# Substitutions in a minibinder against a FabA-like domain protein

The target is a FabA-like domain protein from Prevotellaceae.

Target sequence: MKLKDNFYTIENATHDADNHVFDVRLNPSHAIYAAHFPDNPITPGACTLQMVGELTEEVAAKPLQLACAKNVKYLAPLTPMATPCPTFALNIRQETNSWLVKAEVKNGEQVFAKLSLVYE

Starting binder: SRAKQEEFLSKMLAIVEDLLKNGFNPNSEKEKEELKKRLMEVMGYTEEMGELMAFLVVIIIRLIRMQGATDVESVLRDMFGIPN

The predicted pose of the binder on its target:
């Protein structure tokens, strides 16, 4: 299952060496928000994690599997009404058979999540 | 409402803890289908919502196991954006 083009769309992508910055648009009408929660829609942390994986696949140009979650911190609630267009700033380093990713999910100076992950 | 969030959490925590105890296999299509149907029954989800929430629960199970997390409630609060 993919969230891309359903739960979110990529509005802008900038790539500079290992740094990849994605501006995404969340879909506030998505069924996830209806279930979670109609009077207080909040982006599930599981969706944020899945989005980082999908954006990493955009860079790697192939399917990947999460192999390790070194650190995952959710620092503030990401709501589609207050922050319809968050930024996913990824540092991605490729090793022999793995992709080391540090991700920051933010809007301006506000940081919603910091993730340190390994994909294979 | 906060009451609805806590009710959701209580039901989801029971499901996730049971999956962890019973060695749920996130690579098994059969076990993922059973999880979807259980979510539909317990949470009152439609087929589409049950599939979506099963997908999220699989992510959560993988993460819990990767990190060796013991405070499952705390992980679920983070994964579903439910405050403490």
């Amino acid at each position: 299952m993919k969230l891309k083009d359903n739960f979110y769309t990529i509005e802008n992508a900038t790539h500079d060496a290992d740094n990849h910055v994605f501006d995404v648009r969340l879909n506030p009408s998505h069924a996830i928000y209806a279930a979670h929660f109609p009077d207080n829609p909040i982006t599930p942390g599981a969706c944020t994690l899945q989005m980082v994986g999908e954006l990493t696949e955009e860079v790697a140009a192939k399917p990947l599997q999460l192999a390790c979650a070194k650190n995952v911190k959710y620092l503030a609630p990401l709501t589609p009404m207050a922050t319809p267009c968050p930024t996913f700033a990824l540092n991605i380093r490729q090793e022999t058979n793995s992709w080391l990713v540090k991700a920051e999910v933010k809007n301006g100076e506000q940081v919603f999540a910091k993730l340190s992950l390994v994909y294979e | 409402s906060r009451a609805k969030q806590e009710e959701f959490l209580s039901k989801m925590l029971a499901i996730v803890e049971d999956l962890l105890k019973n060695g749920f296999n996130p690579n098994s299509e059969k076990e993922k289908e059973e999880l979807k149907k259980r979510l539909m029954e317990v949470m009152g989800y439609t087929e589409e919502m049950g599939e979506l929430m099963a997908f999220l629960v699989v992510i959560i199970i993988r993460l819990i196991r990767m990190q060796g997390a013991t405070d499952v409630e705390s992980v679920l609060r983070d994964m579903f954006g439910i405050p403490n």

All structures and binding outcomes here are computed predictions, not measurements.

## 1. L56M and G81Q

In the starting binder, the first incumbent, Leu56 of helix 3 rests on target Ala46 and Cys47, while loop residue Gly81 grazes target His36 and Ile42. The binder is modified through L56M and G81Q, and its predicted affinity holds steady. Met56 adds target Ile32 and Pro44, and Gln81 meets target Ile42 and Tyr74. These extra contacts bring no evident benefit, and neither substitution is kept.

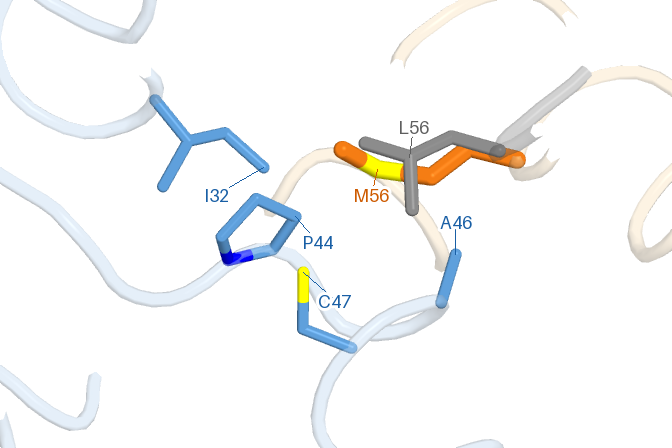
L56M beside target Ile32, Pro44, Ala46 and Cys47, with the old side chain gray, the new one orange and target residues blue. Here and below, any dashes link polar atoms that lie close in one sampled model; the text counts only contacts that most of the models share.

## 2. M66S and D78H

Binder Met66 in helix 3 lies across target Leu66, Ala67 and Cys68, and Asp78 in helix 4 touches target Tyr74. With M66S and D78H, predicted affinity falls sharply. Ser66 hydrogen-bonds to the backbone of target Ala69 but retains only Cys68 of its old partners, while His78 still meets Tyr74. Lost nonpolar contact probably contributes, though the two effects are not separated.

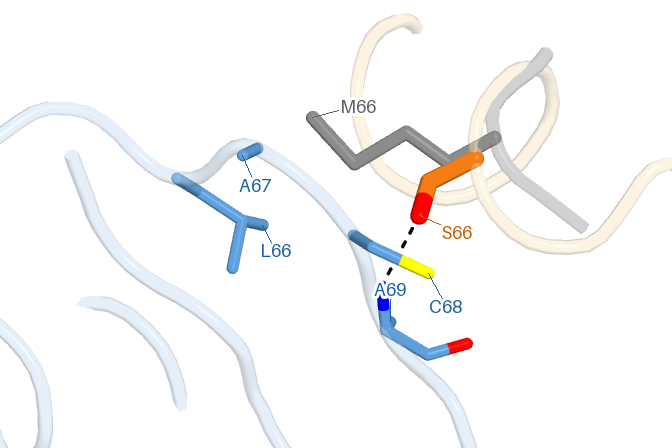
M66S beside target Leu66, Ala67, Cys68 and Ala69.

## 3. Q5Y

Binder Gln5 in helix 1 leans on target Phe37. Q5Y is predicted to be neutral for binding relative to the incumbent. Tyr5 keeps that contact and hydrogen-bonds to target Asn40, but the backbone of binder Ser1 loses its bond to target Asp39, perhaps an even trade.

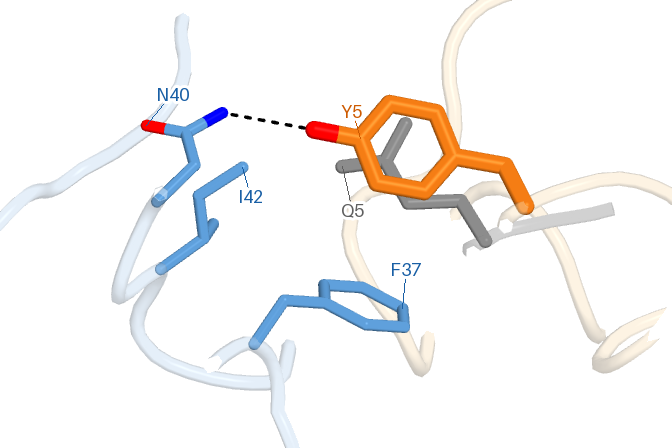
Q5Y beside target Phe37, Asn40 and Ile42.

## 4. M43F and M53I

Binder Met43 in helix 2 and Met53 in helix 3 have no consistent partner on the target. The model suggests that M43F and M53I leave affinity about where it was. Phe43 stays out of the interface, and Ile53 reaches target His36, apparently to little effect.

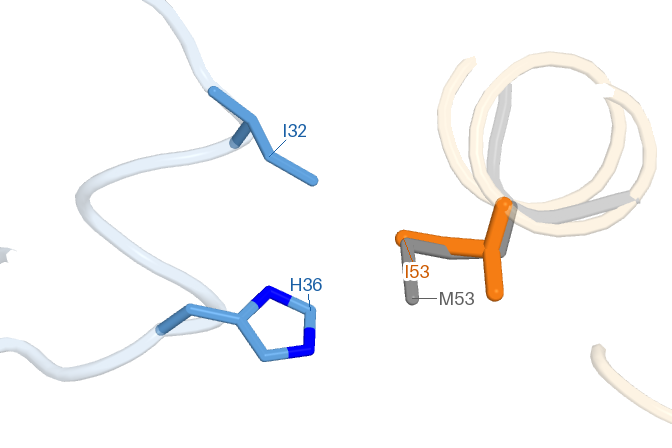
M53I near target Ile32 and His36.

## 5. M66S and I82A

Binder Met66 covers target Leu66 through Cys68, and loop residue Ile82 sits against target Phe37. This mutant shortens both through M66S and I82A, and its predicted affinity falls. Ser66 again exchanges packing for a hydrogen bond to the target Ala69 backbone, while Ala82 hardly reaches Phe37. Either loss of nonpolar surface could be responsible.

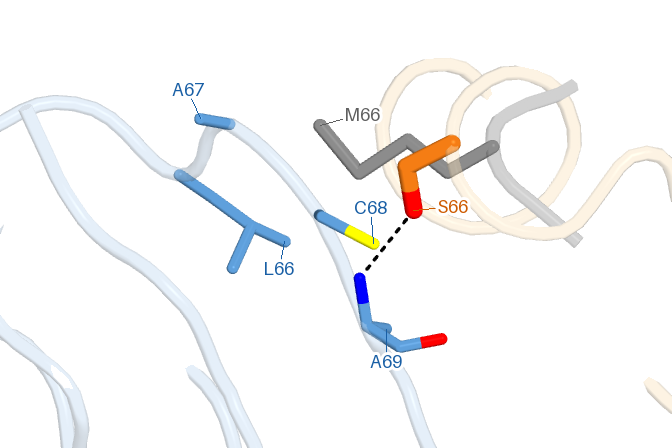
M66S with the target stretch from Leu66 to Ala69.

## 6. Q5M

Binder Gln5 contacts target Phe37 in the incumbent. With Q5M, computed affinity stays about the same. Met5 touches target Phe37 and Asn40, and binder Ser1 again loses its hydrogen bond. Position 5 seems to accept both polar and nonpolar side chains.

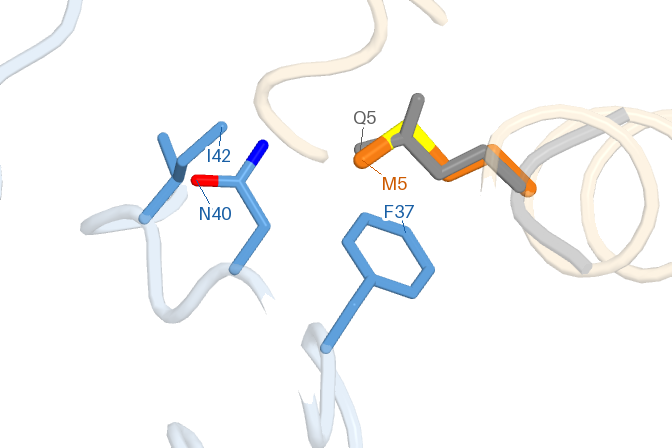
Q5M near target Phe37, Asn40 and Ile42.

## 7. F55V

Binder Phe55 in helix 3 spans target Met1, Leu3 and Gln50. F55V is expected to be detrimental to binding relative to the incumbent. Val55 reaches only Gln50, and binder Ile59 and Leu63 lose target Ala46 and Leu49, respectively. Valine is hydrophobic too, but probably too small to cover the patch under the ring.

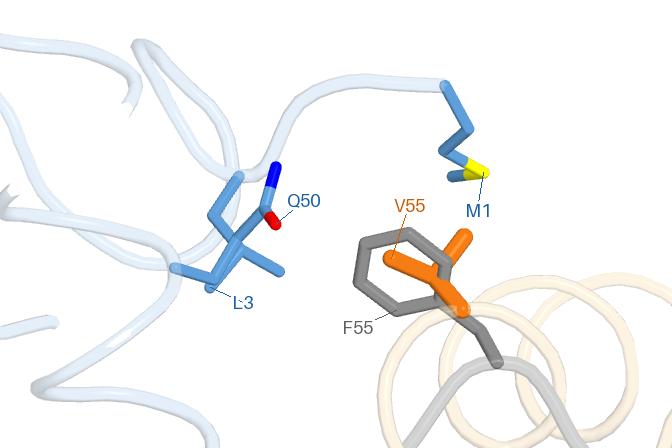
F55V beside target Met1, Leu3 and Gln50.

## 8. Q5E and G81M

The incumbent is still the starting binder, with Gln5 on target Phe37 and Gly81 skimming target His36 and Ile42. The model suggests that Q5E and G81M leave affinity higher than before, and this mutant becomes the incumbent.

Met81 settles against target Ile42, Pro44, Tyr74 and Pro77, while Glu5 keeps Phe37 and hydrogen-bonds to target Asn40. A flexible, nonpolar methionine plausibly suits that hydrophobic patch better than glycine or the glutamine of mutant 1, but neither substitution is tested alone.

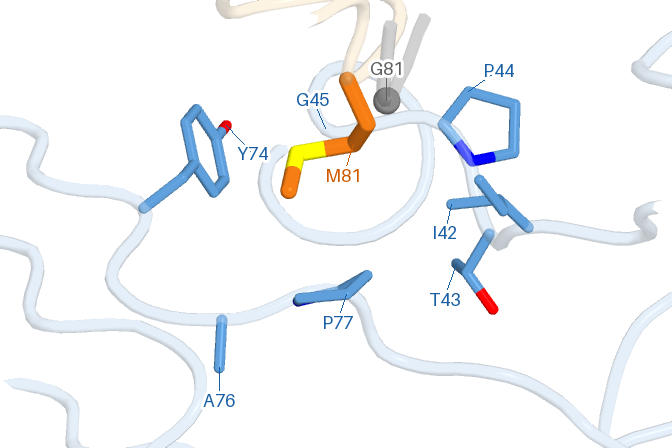
G81M among target Ile42, Pro44, Tyr74, Pro77 and their neighbors.

## 9. E51D and F80I

Binder Glu51 in helix 3 touches target Met1, and Phe80 in helix 4 holds target His36 by packing and a backbone hydrogen bond. The binder is altered through E51D and F80I, and its modelled affinity falls. The shorter Asp51 nearly loses Met1, whereas Ile80 preserves both interactions with His36. The cost may lie in the reduced reach, the missing aromatic ring, or both.

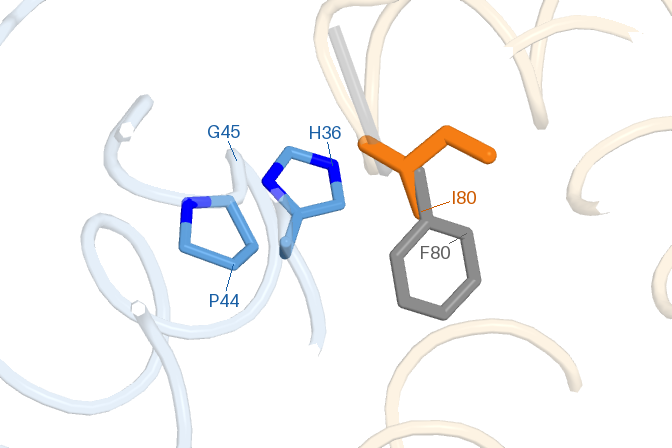
F80I beside target His36, Pro44 and Gly45.

## 10. Q67M

Binder Gln67 in helix 3 hydrogen-bonds to the backbone of target Ala69. With Q67M, predicted affinity rises, and the substitution is carried forward.

Met67 itself makes no lasting target contact, so local contacts do not explain the gain. Farther away, binder Tyr45 gains target Ala35, Glu48 gains target Ala31, and Met49 moves from target Ala31 and Ile32 to Ala34. The helix may sit a little differently.

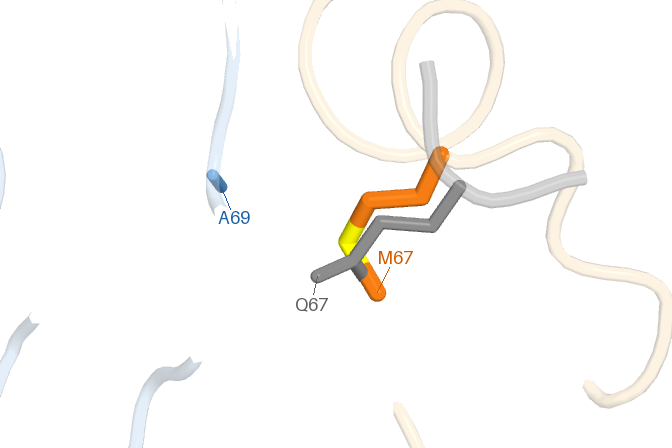
Q67M near target Ala69.

## 11. E51K and L63F

In binder helix 3, Glu51 contacts target Met1, while Leu63 only brushes target Leu49, Leu66 and Ala69. E51K and L63F together are predicted to be beneficial for binding, and both join the incumbent.

Lys51 keeps the Met1 contact despite the reversed charge. Phe63 presses against target Leu49 and Ala69, and binder Met67 now reaches Ala69 too. The larger ring probably fills space that leucine leaves open, although lysine may also contribute.

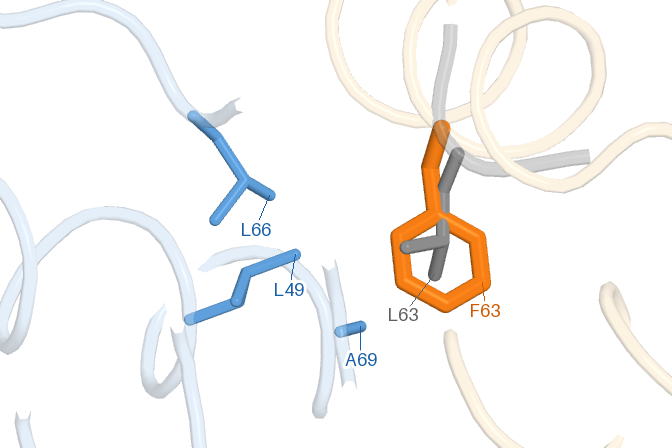
L63F beside target Leu49, Leu66 and Ala69.

## 12. F63L and M67Q

Binder Phe63 and Met67 share target Ala69, and the ring also meets target Leu49. The model suggests that reverting both, with F63L and M67Q, leaves affinity lower than before. Leu63 and Gln67 make only glancing contact. Because Lys51 remains, this supports the value of Phe63 and Met67 as a pair, probably as nonpolar cover for this patch.

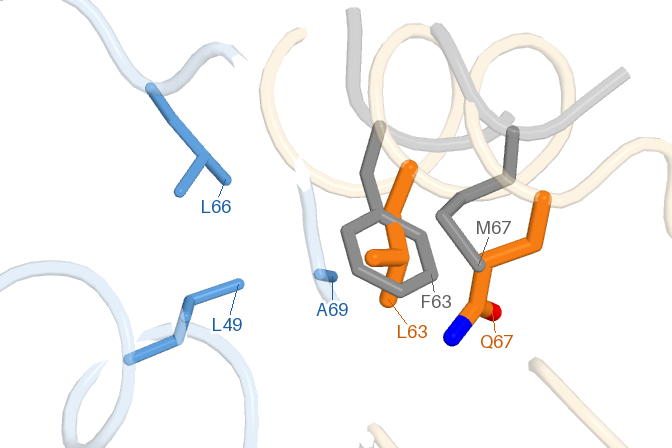
F63L and M67Q beside target Leu49, Leu66 and Ala69.

## 13. M79N

Binder Met79 in helix 4 rests on target Ala46 and forms backbone-to-backbone hydrogen bonds with target Gly45 and Ala46. The binder is changed through M79N, and its predicted affinity holds steady. Asn79 keeps the main-chain bond to Gly45, and its side chain bonds to the backbone of both target residues. These bonds may offset lost packing, including that of binder Phe63 on target Leu49. The incumbent retains Met79.

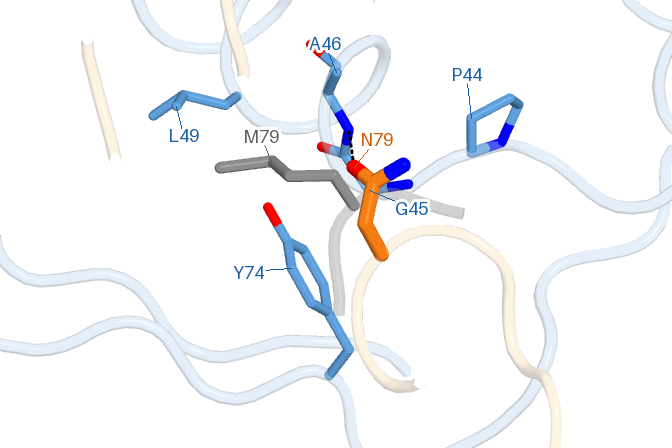
M79N among target Pro44, Gly45, Ala46, Leu49 and Tyr74.

## 14. E48K and F80Y

Binder Glu48 in helix 3 touches target Ala31, and Phe80 lies against target His36. With E48K and F80Y, computed affinity falls. Lys48 leaves the interface and binder Leu52 also loses Ala31, while Tyr80 maintains the packing and backbone bond to His36. Looser contact at Ala31 or a poorly accommodated hydroxyl could be the cause.

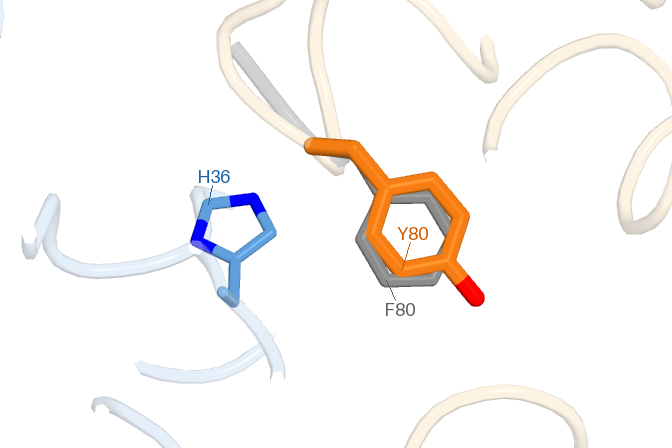
F80Y beside target His36.

## 15. M66F

Binder Met66 still spans target Leu66, Ala67 and Cys68. M66F is expected to be detrimental to binding relative to the incumbent. Phe66 keeps the first two partners but loses Cys68, and binder Leu56 loses target Ile32. A rigid ring may follow this stretch less well than an aliphatic side chain.

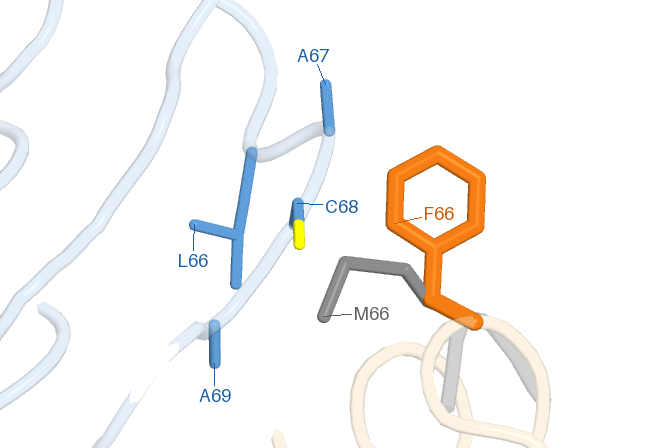
M66F beside target Leu66, Ala67, Cys68 and Ala69.

## 16. S10E and M66I

Binder Ser10 in helix 1 has no regular target partner, whereas Met66 contacts target Leu66 through Cys68. The model suggests that S10E and M66I leave affinity roughly where it was, and neither is kept. Glu10 stays off the interface, and Ile66 holds target Leu66 and Cys68 while giving up Ala67. Serine and phenylalanine each lose one of those two retained partners, so bridging both may be what matters.

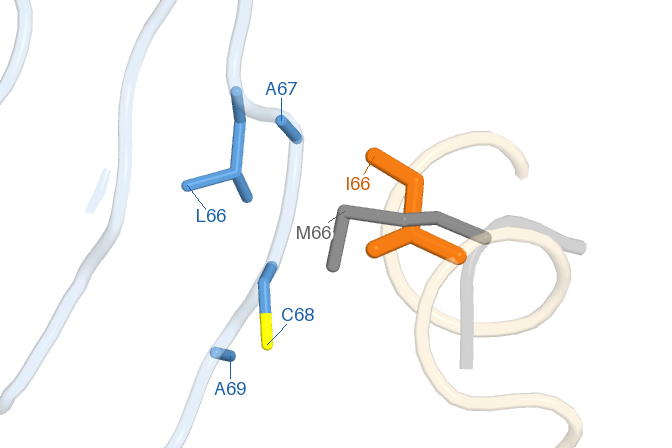
M66I with the target stretch from Leu66 to Ala69.

## 17. K51V and L52R

In binder helix 3, Lys51 touches target Met1, and Leu52 sits on target His30, Ala31 and Ile32. The binder is modified through K51V and L52R, and its predicted affinity is about unchanged. Val51 loses Met1, Arg52 trades Ala31 for target Asn6, and binder Met53 gains target Ile32. Gains and losses may cancel, and the incumbent stands.

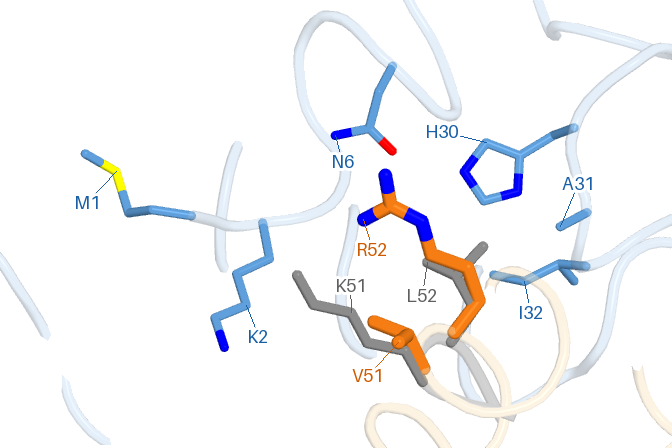
L52R and K51V near target Met1, Asn6, His30, Ala31 and Ile32.

## The resulting design

The best design is mutant 11, which carries Q5E, E51K, L63F, Q67M and G81M. It is predicted to bind far better than the starting binder, and its interface is modelled with confidence.

Final binder: SRAKEEEFLSKMLAIVEDLLKNGFNPNSEKEKEELKKRLMEVMGYTEEMGKLMAFLVVIIIRFIRMMGATDVESVLRDMFMIPN

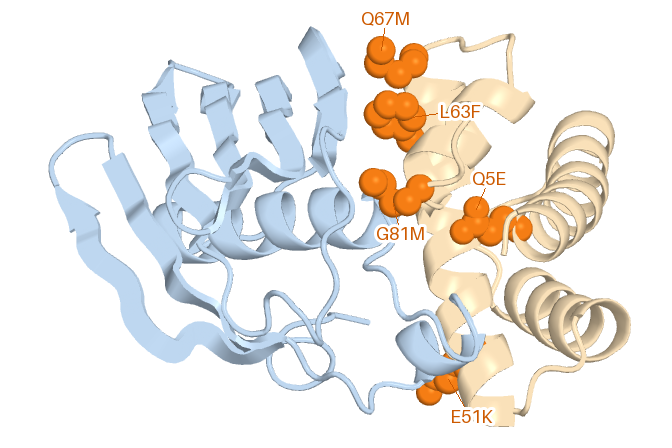
The final complex, with the target pale blue, the binder pale orange and side chains that differ from the start as orange spheres.

## What this target wants from a binder

The predictions favor a broad nonpolar face on binder helix 3: phenylalanine at 55 over target Met1, Leu3 and Gln50, and Phe63 with Met67 around target Leu49 and Ala69. Binder position 66 does best with methionine or isoleucine bridging target Leu66 and Cys68.

Near the binder's C-terminus, the backbone at 79 and 80 bonds to target Gly45, Ala46 and His36. The favored side chains here are Phe80 on target His36, Met81 on target Ile42, Pro44 and Tyr74, and Ile82 on target Phe37, though the evidence for each comes from paired substitutions. Binder positions 5 and 79 appear more tolerant.

The predictions argue against valine at binder position 55 and serine or phenylalanine at 66. Less certainly, they disfavor replacing Phe80, trimming Ile82, or introducing Lys48, Asp51 or His78. An added hydrogen bond is no assurance of better predicted binding, especially when it costs nonpolar packing.